# A nanobody interface with inositol-phosphate phosphatase

The target is an inositol-phosphate phosphatase from a bony vertebrate (Euteleostomi), and the sequence used may cover only one domain of the protein.

Target sequence: MDMVQLEEEGIGYRDLSKALVLTEIGPKRDPATLKLFLSNMERLLHAKAHGVRVIGSSTLALCHLASGAADAYYQFGLHCWDLAAATVIIREAGGIVMDTSGGPLDLMSCRVVAAGTREMATLIARALQTINYGRDDEK

The binder is a 117-residue nanobody (VHH). Both chains are numbered sequentially, without an antibody numbering scheme.

Starting nanobody: QVQLVESGGGLVQPGGSLRLSCAASRSTSDFLAMGWYRQAPGKERESVASHVVLTPSDYADSVKGRFTISRDNAKNTVYLQMNSLKPEDTAVYYCTTLLFGDPSPSWGQGTQVTVSS

Structure prediction before any mutation:
Amino acid sequence: MDMVQLEEEGIGYRDLSKALVLTEIGPKRDPATLKLFLSNMERLLHAKAHGVRVIGSSTLALCHLASGAADAYYQFGLHCWDLAAATVIIREAGGIVMDTSGGPLDLMSCRVVAAGTREMATLIARALQTINYGRDDEK
Amino acid sequence: QVQLVESGGGLVQPGGSLRLSCAASRSTSDFLAMGWYRQAPGKERESVASHVVLTPSDYADSVKGRFTISRDNAKNTVYLQMNSLKPEDTAVYYCTTLLFGDPSPSWGQGTQVTVSS
């Protein structure tokens, strides 16, 4: 995380401020992919997340975020139909949905970050390493 | 599945405008999401614009402020209004949709847009 950049944008120094972050393990379980998944959990904990939780259901995780029971959500390996559904749920609750790059939503990318604020979503996106699950428009 | 047919592409000078149309074989009110993607020769397909129902539309940074996605449910048609066109917008443009309750996106065959002086 670039602390100098955040301060220059008027945000001040910030880590994840004990945020509860939700995610799901994707369908790829090869050692390299699992290492990236675990590395992302470590990166978030080093950035002072309260915890990173895997519930086993992206729908339940998104409901927790929408209700305010959690602060952020990210996932790699999420298909476009689930990504579209997640977008409705979170944006209708007043939250932010973006690509894990920090850029605009790409329905076919199979990756997403969501949070209650743009600041939190941006911090999560900056901390993550991409896990490549391919794209829904490549098959 | 839904059938999608794009039209409205063509040759246009830099600074010009085009409106792409995407005629759907069923009601556009059944769409959970709709989008436009483009692919230039030798490049990977990229997102241009997308709209998930009930939420603001998303645009690639390179087209934001110049392109607008919309739909007309009376005509079962999705549009991409493209203004202030640049040579780098040259590509085949594809329409895509997601229906409520259908896990697979539908795609059109594409329409060519060429921007050159």
């Amino acid at each position: 995380m670039d602390m100098v950049q955040l301060e220059e944008e008027g945000i001040g120094y910030r880590d994840l401020s004990k945020a509860l972050v939700l995610t799901e393990i994707g369908p790829k379980r090869d050692p390299a992919t699992l290492k990236l998944f675990l590395s992302n959990m470590e990166r978030l904990l080093h950035a002072k997340a309260h915890g990173v939780r895997v519930i086993g259901s992206s729908t339940l995780a998104l409901c927790h975020l929408a209700s305010g029971a959690a602060d952020a959500y990210y996932q790699f390996g999420l298909h476009c139909w689930d990504l579209a559904a997640a977008t409705v749920i979170i944006r209708e609750a007043g939250g932010i949905v973006m690509d894990t790059s920090g850029g605009p939503l790409d329905l076919m990318s199979c990756r997403v970050v969501a949070a209650g604020t743009r600041e939190m979503a941006t911090l999560i996106a900056r901390a993550l390493q991409t896990i490549n699950y391919g794209r829904d428009d490549e098959k | 599945q839904v059938q999608l047919v794009e039209s409205g592409g063509g040759l246009v000078q830099p600074g010009g405008s085009l409106r792409l149309s995407c005629a759907a074989s069923r009601s556009t009110s059944d769409f959970l999401a709709m989008g436009w993607y483009r692919q230039a020769p030798g490049k990977e397909r990229e997102s241009v614009a997308s709209h998930v129902v009930l939420t603001p539309s998303d645009y690639a940074d390179s087209v934001k402020g110049r392109f607008t996605i919309s739909r007309d449910n009376a005509k079962n048609t999705v549009y991409l209004q493209m203004n202030s066109l640049k040579p780098e917008d040259t590509a085949v443009y594809y329409c895509t949709t997601l229906l409520f309750g259908d896990p697979s996106p539908s795609w059109g065959q594409g329409t060519q847009v060429t921007v050159s002086s």

The site on the target combines helical residues (Cys80, Trp81, Ala84, Ala85, Thr87, Val88, Arg91 and Glu92) with loop residues (Pro104 to Met108, Arg135 and Asp137). None of these nanobodies has been made or assayed, so every structure and binding effect is a prediction. Each trial applies one or more replacements to the incumbent, the best design up to that point, and is compared with it.

## CDR1, CDR2 and the Trp81 edge

Trial 1 gives the nanobody leucine in place of Ala33 in CDR1 and tyrosine in place of Asp58 in CDR2. The modelled interaction gets much weaker, and the starting design remains the incumbent. Ala33 only grazes the target's Ala84 and Leu107, while Asp58 forms a salt bridge with the target's Arg91 and rests against Leu105. The variant cannot be placed reliably on the target. Crowding by leucine or loss of the charge pair could be responsible, and this trial cannot separate them.

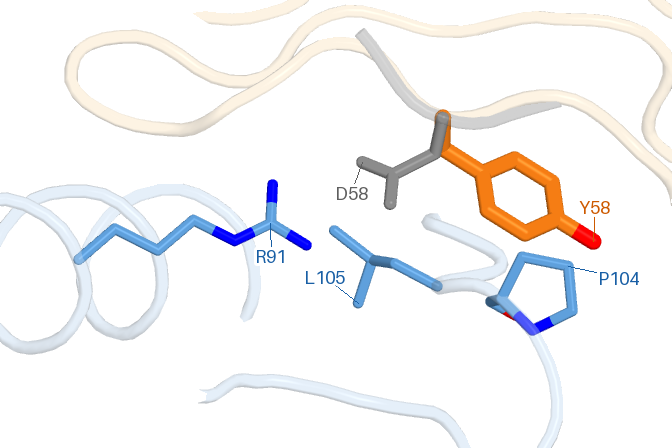
Tyrosine in place of Asp58, drawn on the starting design's pose near Arg91, Pro104 and Leu105, with the old side chain gray, the new one orange and target residues blue. In every panel, a dashed line is a polar contact in that particular model; a bond that most other predictions lack is treated as absent in the text.

Trial 2 puts tyrosine in place of Ser104 in CDR3. Predicted binding is essentially unchanged, and the replacement is not kept. The serine brushes the target's Trp81, whereas the tyrosine makes no persistent contact. A larger side chain apparently offers little here when it finds no partner.

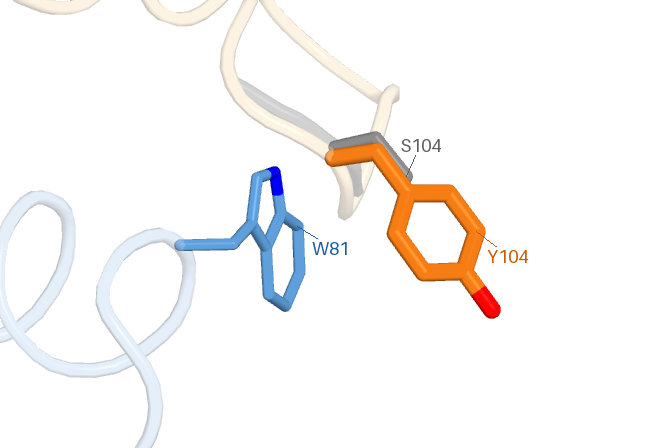
Tyrosine in place of Ser104, with the target's Trp81.

Trial 3 has glycine in place of Leu54 in CDR2. This variant is expected to be a stronger binder and becomes the incumbent. Leucine lies against the target's Glu92, which glycine hardly reaches, and the nanobody's Val52 also loses contact with the target's Leu107. Reduced contact does not itself explain a gain. Possibly a hydrophobic side chain is a poor neighbour for the carboxylate, or glycine lets the loop adopt an easier conformation.

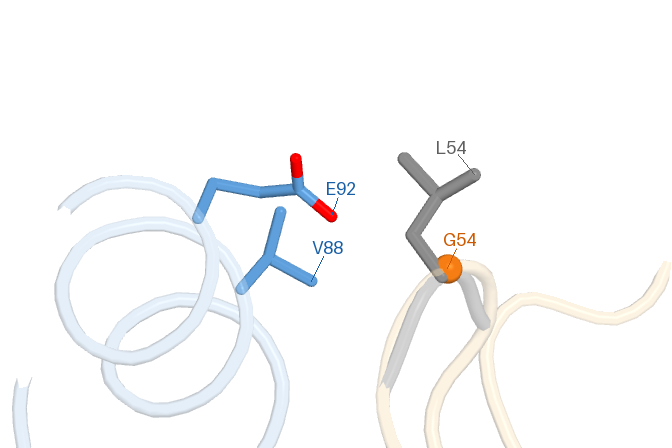
Glycine in place of Leu54, with the target's Val88 and Glu92.

In trial 4, serine in place of Thr55, the next CDR2 residue, leaves the modelled interaction about as strong as before. The incumbent's threonine rests against the target's Arg91. Serine preserves that contact and adds a hydrogen bond to it, and the nanobody's Val52 again meets the target's Leu107. These additions bring no net benefit, suggesting that either small hydroxyl side chain serves. Thr55 stays.

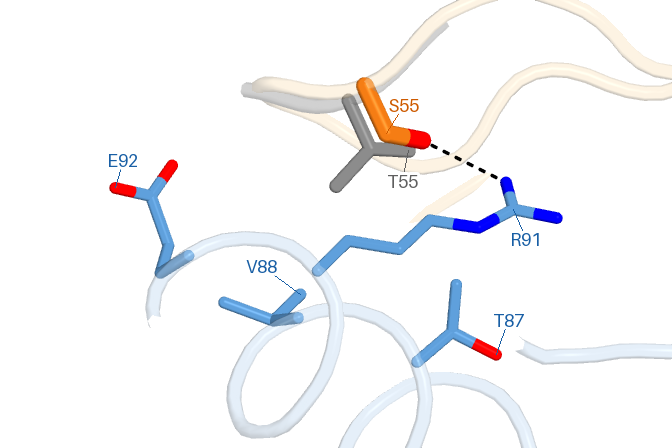
Serine in place of Thr55, with the target's Thr87, Val88, Arg91 and Glu92.

Trial 5 introduces tyrosine in place of Asp58 alone. The result is expected to be a far weaker binder and is discarded. Aspartate pairs with the target's Arg91 and contacts Leu105, but with tyrosine no dependable binding arrangement emerges. A bulky, neutral ring cannot reproduce the salt bridge and may not fit the space. This replacement could therefore account for trial 1 by itself, leaving the effect of Leu33 unknown.

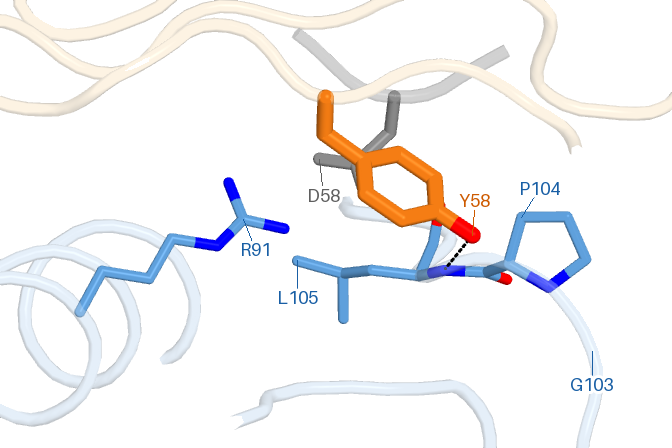
Tyrosine in place of Asp58, with the target's Arg91, Gly103, Pro104 and Leu105.

## CDR3 and the neighbouring CDR2 strand

With alanine in place of Pro103 in CDR3, trial 6 yields a weaker modelled interaction, and the incumbent stands. Proline sits against the target's Trp81, while alanine makes only glancing contact. The nanobody's Leu98 now reaches Trp81 but does not make up the difference. Alanine probably covers too little of the indole ring, and the loop may also miss proline's rigidity.

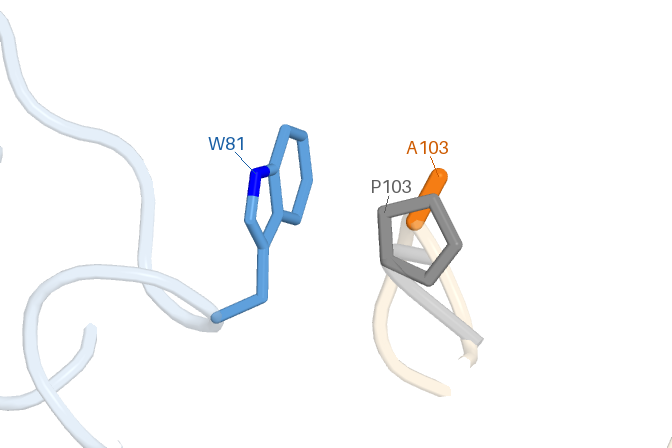
Alanine in place of Pro103, with the target's Trp81.

Trial 7 combines tryptophan in place of Ser50 in CDR2 with glutamate in place of Leu98 in CDR3. The modelled interaction weakens sharply, so neither is retained. In the incumbent, Ser50 contacts the target's Leu107 and Leu98 contacts its Cys80. The variant has no credible position on the target. Tryptophan may overfill a small space, and glutamate may bring an unpaired charge to a nonpolar surface, but neither effect is isolated.

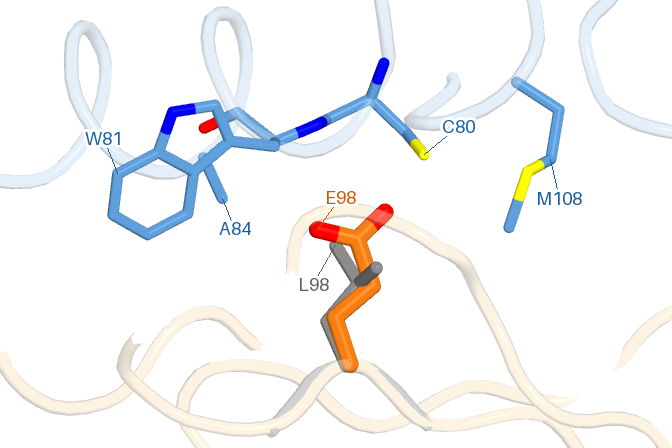
Glutamate in place of Leu98, drawn on the incumbent's pose with the target's Cys80, Trp81, Ala84 and Met108.

Trial 8 carries tyrosine in place of Asp102 and arginine in place of Pro103, both in CDR3. Together they give what is expected to be a stronger binder, the new incumbent. Asp102 has no lasting contact, whereas Tyr102 lightly touches the target's Trp81. Arg103 lies against Trp81, as proline does. The nanobody's Val52 and Leu98 gain contacts with the target's Leu107 and Trp81, respectively, while its Tyr37 loses a hydrogen bond to the Leu107 backbone. Arginine can offer an indole ring both a long aliphatic surface and a cation–π interaction, although this trial cannot apportion the gain.

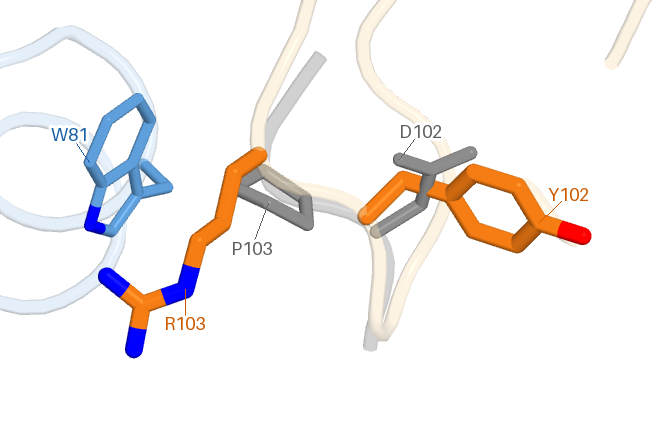
Tyrosine in place of Asp102 and arginine in place of Pro103, with the target's Trp81.

In trial 9, lysine in place of Asp58 accompanies phenylalanine in place of Arg103. A much weaker binder is expected, and the incumbent is retained. Asp58 and Arg103 engage the target's Arg91 and Trp81, respectively, but the variant finds no well-defined placement. Lysine would set a positive charge beside Arg91, a plausible cause given trial 5. The effect of phenylalanine alone remains unknown.

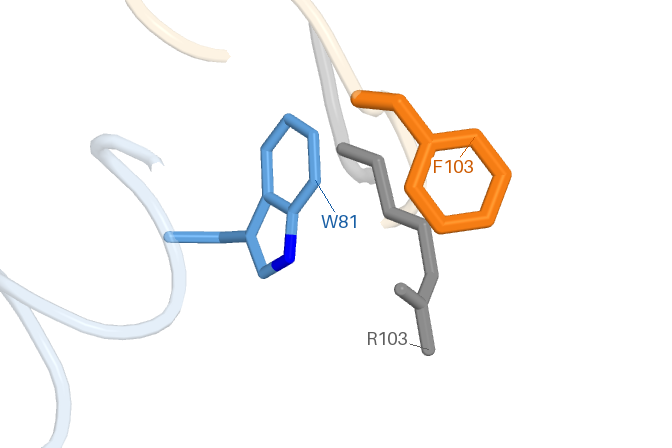
Phenylalanine in place of Arg103, with the target's Trp81.

Trial 10 makes a single replacement, isoleucine in place of Arg103, and the modelled interaction gets weaker. Both side chains lie against the target's Trp81, so the contacts alone do not explain the loss. Arginine's reach or charge may supply something that a branched hydrocarbon cannot. Arg103 is kept.

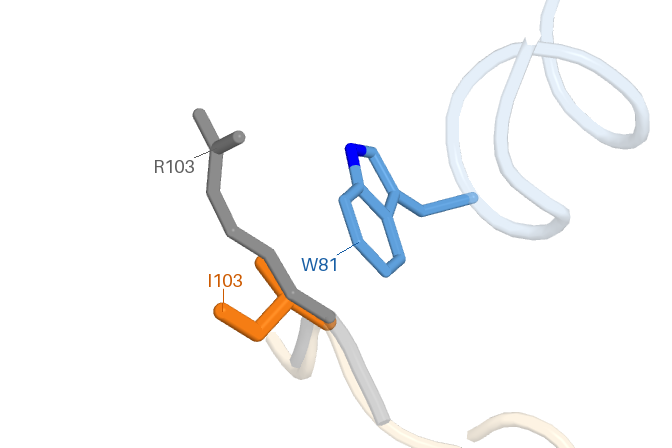
Isoleucine in place of Arg103, with the target's Trp81.

Valine in place of Arg103, in trial 11, is also expected to make a weaker binder and is set aside. Valine still contacts the target's Trp81, and the nanobody's Tyr37 recovers its hydrogen bond to the Leu107 backbone. However, the nanobody's Val52 and Leu98 lose their contacts with Leu107 and Trp81. Taken with trial 10, this suggests that hydrophobic contact alone does not match what arginine provides.

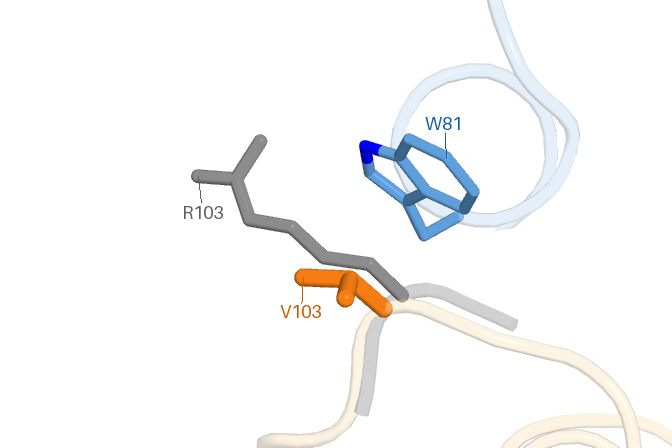
Valine in place of Arg103, with the target's Trp81.

## The Arg91 helix and the CDR3 loop

Trial 12 puts glutamine in place of Thr55 in CDR2. The modelled interaction weakens, and threonine stays. Threonine rests against the target's Arg91, whereas the longer glutamine contacts Val88 and hydrogen-bonds to Glu92. Since serine maintains the Arg91 contact without penalty, a short side chain beside Arg91 seems more useful than these alternative contacts.

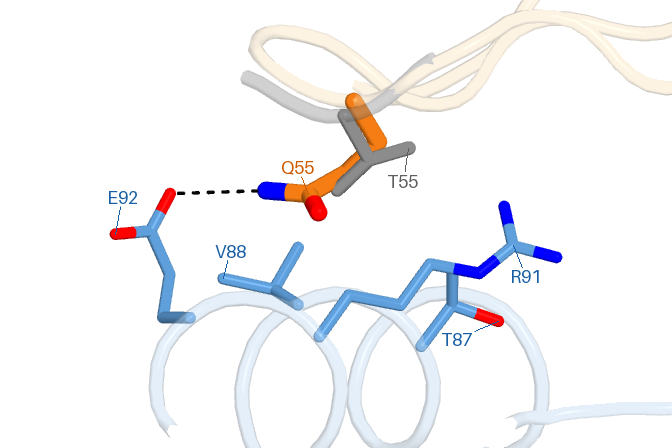
Glutamine in place of Thr55, with the target's Thr87, Val88, Arg91 and Glu92.

Trial 13 pairs proline in place of Arg103 with aspartate in place of Ser104. The variant is expected to be a weaker binder and is not carried forward. Proline only skims the target's Cys80 and Trp81, and the nanobody's Leu98 loses its Trp81 contact. Neither serine nor aspartate at position 104 engages the target consistently. Removal of arginine is the likelier cause, in line with trials 10 and 11, though aspartate may contribute.

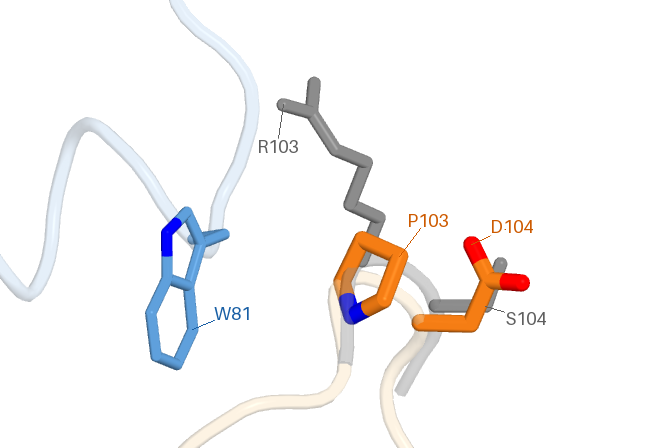
Proline in place of Arg103 and aspartate in place of Ser104, with the target's Trp81.

## CDR3 around Met108 and Trp81

In trial 14, phenylalanine in place of Thr96 at the base of CDR3 makes the modelled interaction stronger, and the variant becomes the incumbent. Threonine is only in marginal contact with the target's Met108, while phenylalanine lies against both Leu107 and Met108. The nanobody's Tyr37 regains its hydrogen bond to the Leu107 backbone, and its Asp61 meets the target's Pro104. Its Ser50 and Leu98 give up contacts with Leu107 and Trp81, respectively. The aromatic ring probably helps by covering hydrophobic surface that threonine leaves underused.

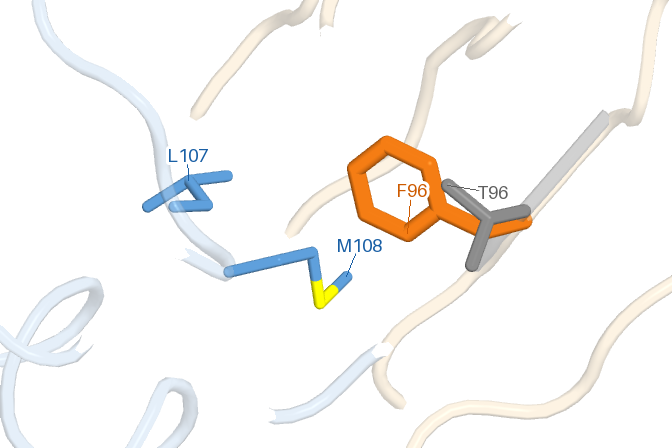
Phenylalanine in place of Thr96, with the target's Leu107 and Met108.

Trial 15 introduces histidine in place of Tyr102 in CDR3. Expected binding strength stays about level, and tyrosine is retained. Either ring merely brushes the target's Trp81, which suggests a peripheral position with little preference between them.

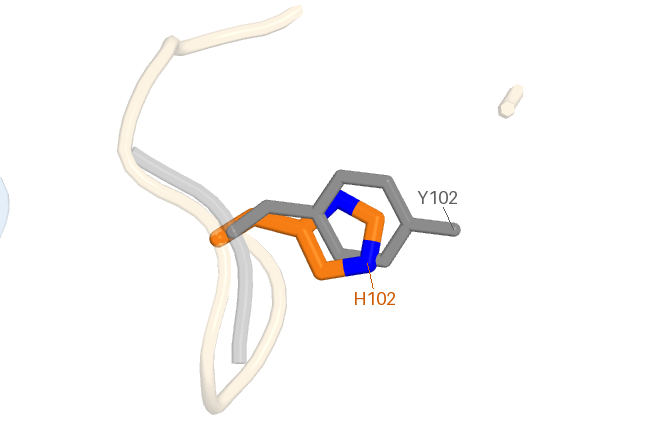
Histidine in place of Tyr102, with no target residue near enough to be drawn.

## What the target favors in a binder

The best design overall comes from trial 14 and differs from the start at Gly54, Phe96, Tyr102 and Arg103. It is expected to be a much stronger binder than the starting nanobody, and its interface is predicted with confidence.

Final nanobody: QVQLVESGGGLVQPGGSLRLSCAASRSTSDFLAMGWYRQAPGKERESVASHVVGTPSDYADSVKGRFTISRDNAKNTVYLQMNSLKPEDTAVYYCFTLLFGYRSPSWGQGTQVTVSS

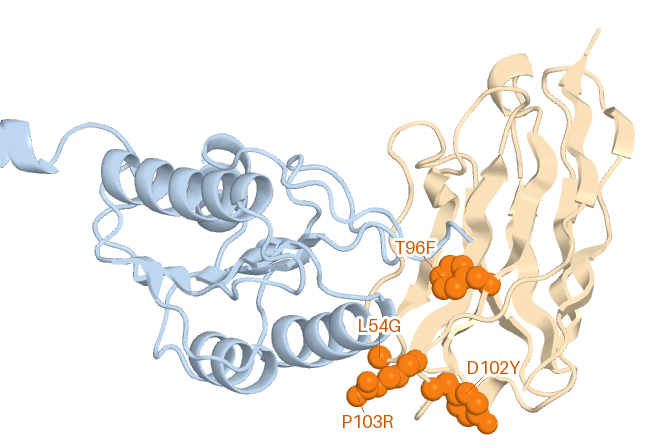
The final complex, with the target pale blue, the nanobody pale orange and side chains that differ from the start as orange spheres.

At the target's Arg91, the predictions favor an acidic partner, the nanobody's Asp58, supported by a small hydroxyl side chain at position 55 and a backbone hydrogen bond from Pro56. Nearby, glycine is preferred to leucine at position 54. The target's Leu107 and Met108 favor hydrophobic cover from Phe96, alongside the nanobody's Val52, Pro105 and Trp107. The nanobody's Tyr37 hydrogen-bonds to Asp106 and the backbone of the same target loop, although these supporting residues are never varied. Against the target's Trp81, arginine is the preferred residue at position 103, while position 102 accepts tyrosine or histidine.

The predictions argue against giving up Asp58, lengthening position 55 to glutamine, or placing alanine, valine or isoleucine at position 103. Tryptophan at position 50 combined with glutamate at 98 is also disfavored, though their separate effects are unresolved. Extra contacts do not reliably strengthen the modelled interaction, and matching each side chain's size and charge to its target neighbour appears to matter more.